# Tuning a nanobody against a lumazine-binding protein

The target is a lumazine-binding protein from Micrococcales, possibly a single domain of it. The site combines a helical stretch with nearby strands and loops, and offers both hydrophobic and polar groups.

Target sequence: MSEAAAVEAAVQQYVDGCKAADADAVRDAFDENSVMWGYLGPDYVTMTGAEFAANVVATAEPSGPEYSFEIHGITVTGDVAHAVLDERGFLGADFRNHFGLVKRDGAWRITSKVFTTV

Starting nanobody: QVQLVETGGGLVQAGGSLRLSCVASGGTFIILFLGWFRQAPGKERDFVAGIIGIINYTYYQDSVKGRFTISRDNAKNTVYLQMNSLKPEDTAVYYCKAFLTDLDGNKKKKKVWGRGTLVTVSS

Folding the sequences together gives this model.
Amino acid sequence: MSEAAAVEAAVQQYVDGCKAADADAVRDAFDENSVMWGYLGPDYVTMTGAEFAANVVATAEPSGPEYSFEIHGITVTGDVAHAVLDERGFLGADFRNHFGLVKRDGAWRITSKVFTTV
Amino acid sequence: QVQLVETGGGLVQAGGSLRLSCVASGGTFIILFLGWFRQAPGKERDFVAGIIGIINYTYYQDSVKGRFTISRDNAKNTVYLQMNSLKPEDTAVYYCKAFLTDLDGNKKKKKVWGRGTLVTVSS
């Protein structure tokens, strides 16, 4: 598996978790020290990856059949990476997410998510 | 133990408005989610609108956006659904749901449903 494919798989775990409202899967996609910042509608929001999983994903309803996504913009430099996730129909809105990732102990984890509502 | 009670249902003409209320009572808790679902005859219960309480984020099913507004009054532990421009397809039993941390029950998280209130929209 190429490193770009491994980074895509890490983002795919996030996608699967969010779609299903599976807080454990989303928490496991994030590094334990992860943080996110962005715009939820007009509102600036910041929280940890763990807070997002426990307080947003776990409490939301699973996405409906209209949900769609695209993972792209993957760049890998050694053990760090970036990826873009476009998603539609999450929490009733569309988002563009910029992920920072690190490889630790053979696994890629999301360390940062910078996002906006589209 | 926490209970949710819905009120405000009834019969209304198409194009009219109703305001539903859901009161949460019976203990000490932190509300993580409050929302409305509906079930039309012969159909599954569908999400309508919700508030993710920690970040106070509201969101809606596509078919009700722009017509329905969810809001809450934290002092009264009450969530509201203002329903405008009602259509016959909005006819359903409307249920309130809470997801909460029960502070009296060792901080366990619980999902609680109300018993529902009927909304009938005539043409």
């Amino acid at each position: 598996m190429s490193e770009a494919a491994a980074v895509e798989a890490a983002v795919q775990q996030y996608v699967d978790g969010c779609k299903a409202a599976d807080a454990d899967a989303v928490r496991d996609a994030f590094d334990e020290n992860s943080v996110m910042w962005g715009y939820l509608g007009p509102d600036y929001v910041t929280m940890t990856g763990a807070e997002f999983a426990a307080n947003v994903v776990a409490t939301a309803e699973p996405s409906g059949p209209e949900y769609s996504f695209e993972i792209h913009g993957i760049t890998v430099t050694g053990d760090v990476a970036h990826a873009v996730l476009d998603e539609r129909g999450f929490l009733g809105a569309d988002f563009r997410n910029h992920f920072g990732l690190v490889k630790r102990d053979g696994a890629w984890r999301i360390t940062s998510k910078v996002f906006t509502t589209v | 133990q926490v209970q949710l009670v819905e009120t405000g249902g009834g019969l209304v003409q198409a194009g009219g408005s109703l305001r539903l209320s859901c009161v949460a009572s019976g203990g000490t808790f932190i509300i993580l989610f409050l929302g409305w679902f509906r079930q039309a005859p012969g159909k599954e219960r569908d999400f309508v609108a919700g508030i993710i309480g920690i970040i106070n984020y509201t969101y809606y099913q596509d078919s009700v956006k722009g017509r329905f507004t969810i809001s809450r009054d934290n002092a009264k532990n009450t969530v509201y659904l203002q329903m405008n421009s009602l259509k016959p397809e909005d006819t359903a039993v409307y249920y309130c749901k809470a997801f909460l941390t029960d502070l009296d029950g060792n901080k366990k998280k619980k999902k609680v449903w109300g018993r529902g209130t009927l909304v009938t929209v005539s043409s």

Structures and binding outcomes alike are computational estimates, and none has been measured. Residues are numbered sequentially along each chain, not by an antibody scheme.

In the starting model, the binder's CDR2 lies against target L40, N55, V56 and L91. CDR1 and CDR3 meet at target T59, and binder K97 forms a salt bridge with target E61. Each step mutates the best design so far and is judged against it.

## 1. F99Y

What happens to predicted affinity when F99Y is introduced into the binder? It falls, so F99 stays.

In CDR3, F99 rests against target A58 and T59. Tyrosine adds a hydroxyl, which may be costly to bury there without a hydrogen-bond partner. The variant has no reliable pose, so its own contacts are unknown.

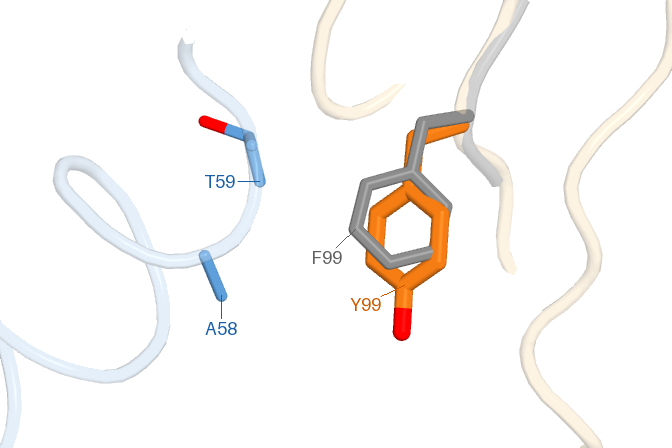
F99Y is overlaid on the earlier pose beside target A58 and T59, with the old side chain gray, the new one orange and target residues blue. Throughout, dashed lines are the polar contacts of just the one model drawn; the text follows the consensus of the predictions, so the two can differ.

## 2. I54N + K97R

Is I54N + K97R predicted to be affinity-enhancing, affinity-reducing or neutral? Affinity-reducing, and neither mutation is kept.

Binder I54, in CDR2, touches target N55, while K97, in CDR3, pairs with target E61. Asparagine gives up hydrophobic surface, and arginine keeps the charge but changes its reach and shape. The variant cannot be placed with confidence, and either mutation could be responsible.

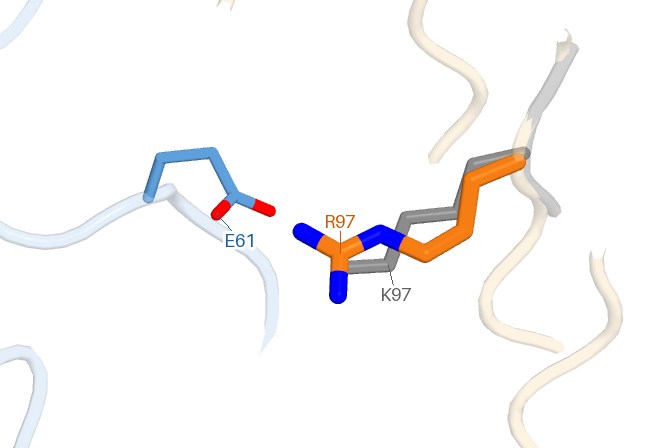
K97R is overlaid on the earlier pose next to target E61.

## 3. I52L

Would I52L be a step backward for this binder? Yes, predicted binding worsens, and I52 remains.

This CDR2 residue sits against target V56 and L91. Leucine is similarly hydrophobic but branches farther from the backbone. No dependable pose emerges, which suggests that this patch is sensitive to side-chain shape.

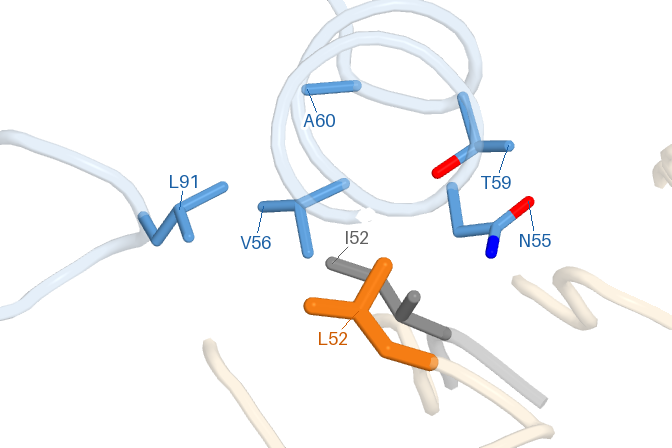
I52L is shown among target N55, V56, T59, A60 and L91.

## 4. Y59F

How does predicted affinity respond to Y59F? It drops sharply, so the tyrosine is retained.

Binder Y59, in CDR2, leans on target L91 and hydrogen-bonds to the backbone of target E61. Phenylalanine keeps the ring but lacks the hydroxyl, and the binding pose becomes uncertain. Losing that polar group is the likely cost in this design.

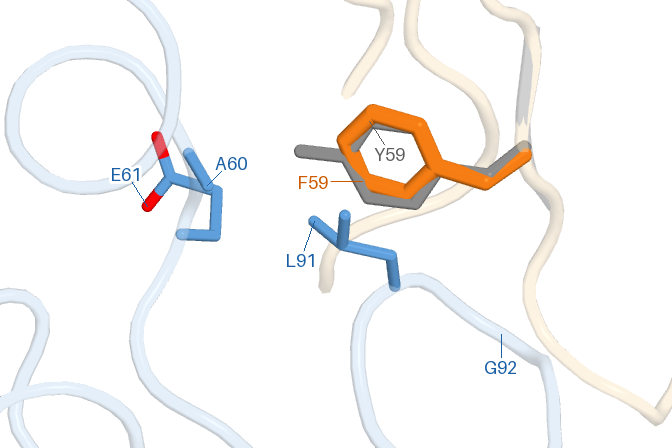
Y59F is laid onto the earlier pose near target A60, E61, L91 and G92.

## 5. F33Y

Does F33Y count as enhancing, reducing or neutral for predicted affinity? Reducing, so the starting nanobody is still the best design so far.

In CDR1, F33 covers target T59. The variant gives no trustworthy pose. A plain ring may suit the threonine's methyl group better than a ring whose hydroxyl needs water or a partner.

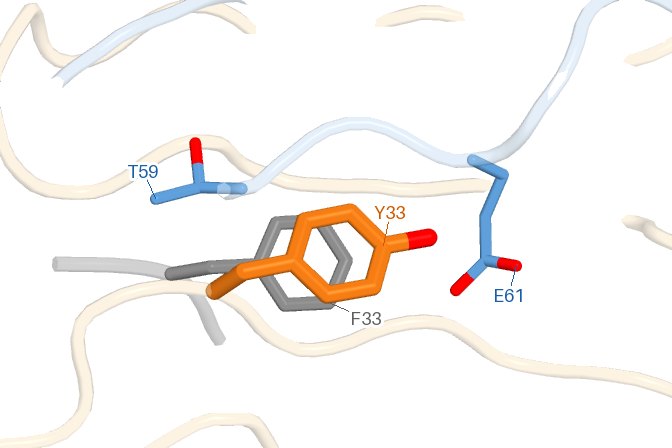
F33Y is shown beside target T59 and E61.

## 6. I55V + F99V

Would I55V + F99V set the binder back? No, it is a predicted step forward, and both mutations are kept.

In CDR2, I55 only grazes target L40, M47 and V56, whereas V55 settles against target L40 and V45. In CDR3, V99 keeps the contact with target T59 and gives up A58. The smaller side chains may let the loops seat more comfortably, but neither mutation can be credited alone.

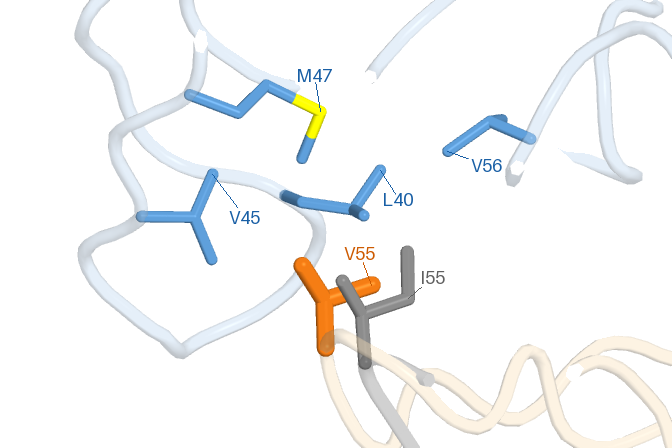
I55V is shown with target L40, V45, M47 and V56.

## 7. I52P

What does I52P do to predicted affinity? It falls steeply, and the mutation is dropped.

Binder I52 spans target V56 and L91, while the proline variant has no convincing pose. Proline offers a different packing surface, removes a backbone NH and restricts the chain, so it may disturb both the contact and the shape of CDR2.

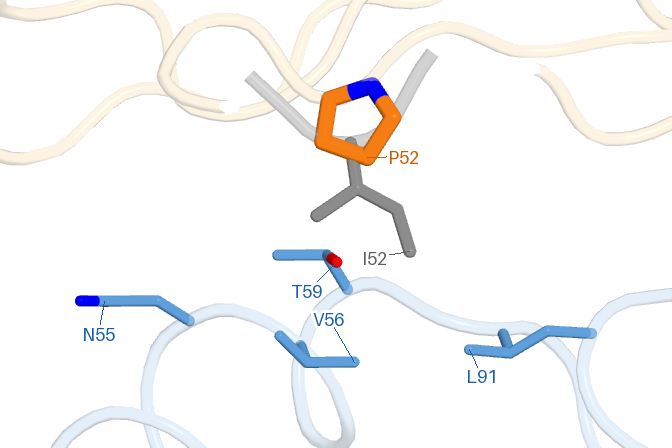
I52P is overlaid on the earlier pose among target N55, V56, T59 and L91.

## 8. F33D

Is F33D expected to enhance affinity, reduce it or leave it alone? To reduce it, so F33 stays.

Both the old and the new side chain touch target T59. Aspartate, however, offers little nonpolar surface and is costly to shield from water, which probably makes the same contact less favorable.

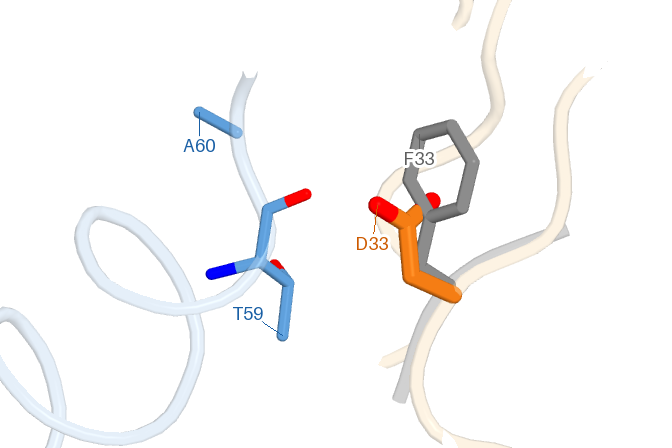
F33D is shown next to target T59 and A60.

## 9. F33Y + K109I

Would F33Y + K109I be a move backward? Yes, predicted binding becomes much worse, and both mutations are discarded.

Binder Y33 still lies against target T59. In CDR3, K109 rests on target A54, which I109 hardly reaches. F33Y is unfavorable alone in step 5, and the weakened A54 contact may add to the cost. The two steps start from different designs, though, so the shares cannot be separated.

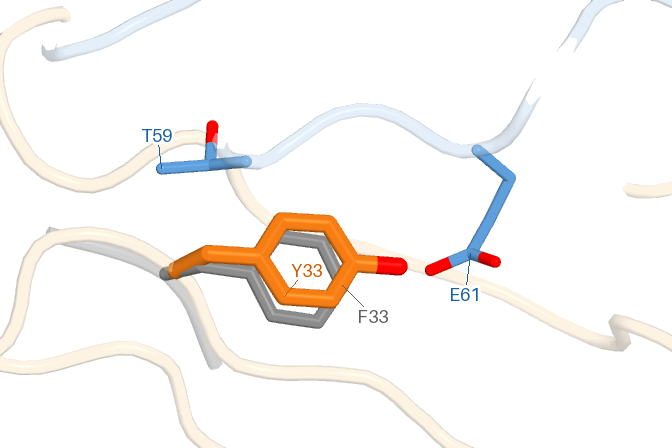
F33Y is drawn with target T59 and E61.

## 10. Y59D

Where does predicted affinity go with Y59D? Far down, so Y59 is kept.

In the best design so far, Y59 packs against target L91, although its earlier hydrogen bond to E61 is no longer seen. Aspartate would replace the ring with a short, charged group beside a hydrophobic residue. That mismatch may explain why no reliable pose is found.

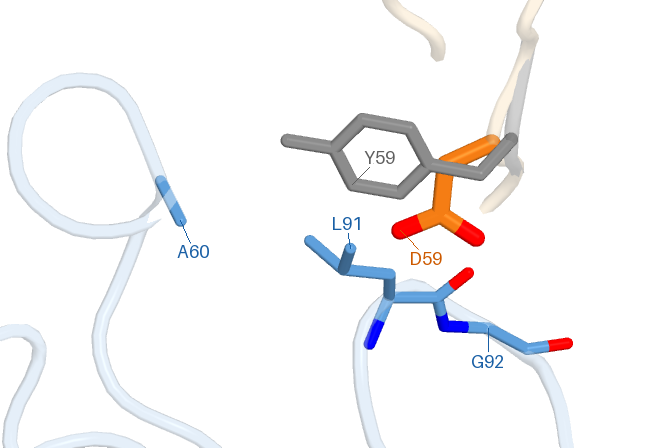
Y59D is laid onto the earlier pose beside target A60, L91 and G92.

## 11. I54F

Is the predicted effect of I54F affinity-enhancing, affinity-reducing or neutral? Affinity-enhancing, and it joins I55V + F99V.

Binder I54 contacts target N55, while F54 also reaches target M47 and E51. The broad ring plausibly suits the flexible methionine and the nonpolar stem of the glutamate. Neighboring binder V55 loses its contact with target V45, but the new packing appears to outweigh that loss.

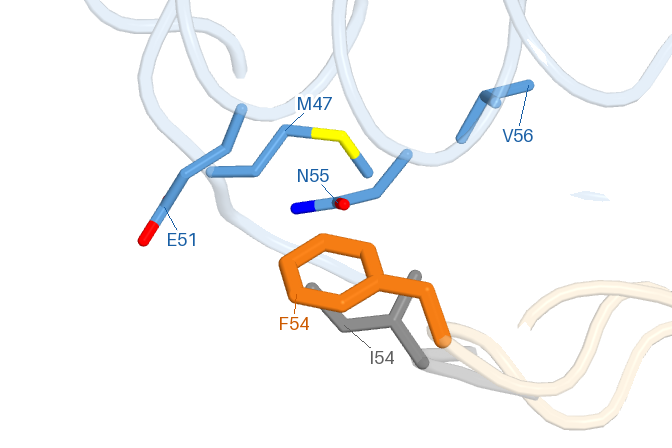
I54F is shown among target M47, E51, N55 and V56.

## 12. I52T + Y57V

Would the binder lose ground with I52T + Y57V? Yes, predicted binding worsens greatly, and neither mutation is carried forward.

Binder I52 meets target V56 and L91. Y57, also in CDR2, lies across target L40 and L91 and hydrogen-bonds to the L91 backbone. Threonine brings polarity to a hydrophobic patch, and valine lacks tyrosine's reach and hydroxyl. The resulting pose is uncertain, and either mutation or both may be to blame.

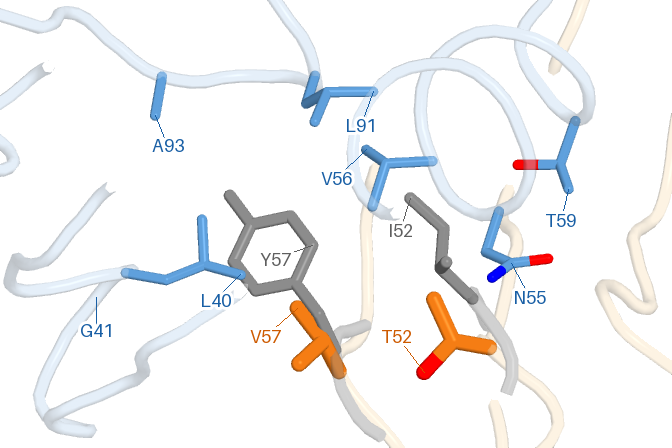
I52T + Y57V is overlaid on the earlier pose near target residues including L40, V56 and L91.

## 13. K107D

What becomes of predicted affinity with K107D? It holds roughly steady, and the design keeps K107.

Neither lysine nor aspartate makes a lasting contact with the target from this CDR3 position. That is probably why even a charge reversal matters so little.

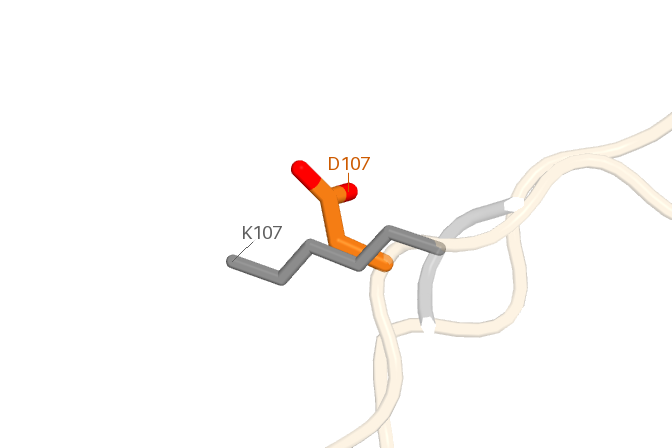
K107D is shown with no target residue close enough to draw.

## 14. G53I

Should G53I be classed as enhancing, reducing or neutral for predicted affinity? Enhancing, and it is carried forward.

Neither residue has a steady contact with the target, so contacts do not explain the gain. Position 53 lies between binder I52 and F54, and replacing a flexible glycine might help hold CDR2 in shape, but this is conjecture.

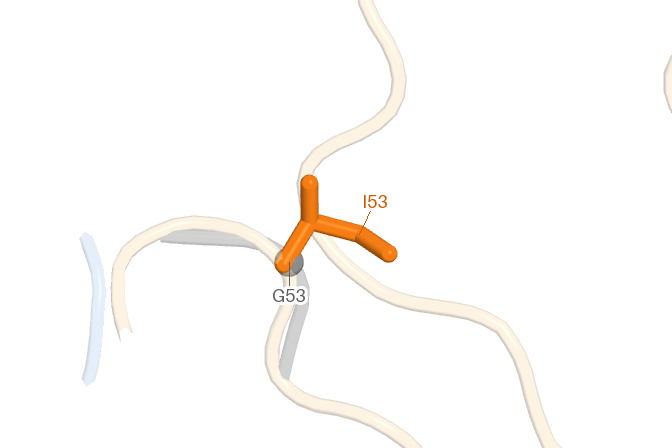
G53I is shown with no target residue near enough to appear.

## 15. Y57R

Would Y57R be a step backward? Yes, predicted binding is far weaker, so Y57 stays.

The tyrosine combines packing against target L40 and L91 with a hydrogen bond to the L91 backbone. Arginine can donate hydrogen bonds, but its flexible, charged side chain is probably a poor match for two leucines. The variant cannot be positioned reliably.

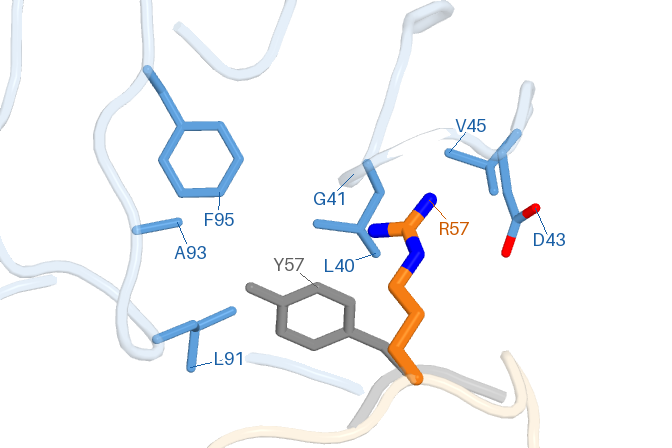
Y57R is laid onto the earlier pose near target residues including L40, D43, L91 and F95.

## The resulting design and what the target wants

The overall best design carries G53I + I54F + I55V + F99V. It is predicted to bind far better than the starting nanobody, and its interface is modelled with confidence.

Final sequence: QVQLVETGGGLVQAGGSLRLSCVASGGTFIILFLGWFRQAPGKERDFVAGIIIFVNYTYYQDSVKGRFTISRDNAKNTVYLQMNSLKPEDTAVYYCKAVLTDLDGNKKKKKVWGRGTLVTVSS

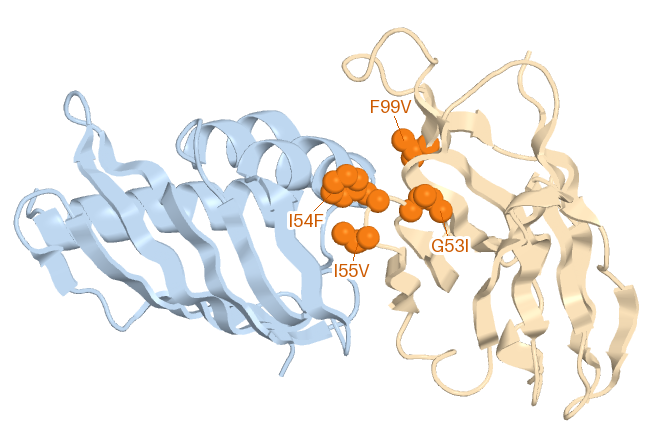
The whole final complex is shown with the target pale blue, the binder pale orange and the mutated side chains as orange spheres.

The predictions favor a hydrophobic and aromatic CDR2 face over target L40, V56 and L91. On the binder, that means isoleucine at 52, where even leucine does worse, and tyrosines at 57 and 59. Phenylalanine at 54 extends the interface to target M47 and E51, and isoleucine at 53 helps without a steady contact.

Against target T59, the predictions prefer phenylalanine at binder position 33. Valines at binder positions 55 and 99 are favored as a pair. Binder K97 and F37 engage target E61, and binder K65 hydrogen-bonds to the backbone of target G92, though none of these three is tested alone.

The predictions argue against proline at 52, aspartate at 33 or 59, and arginine at 57. Small changes need care too: adding a hydroxyl to the ring at 33 or 99, or removing it at 59, weakens predicted binding.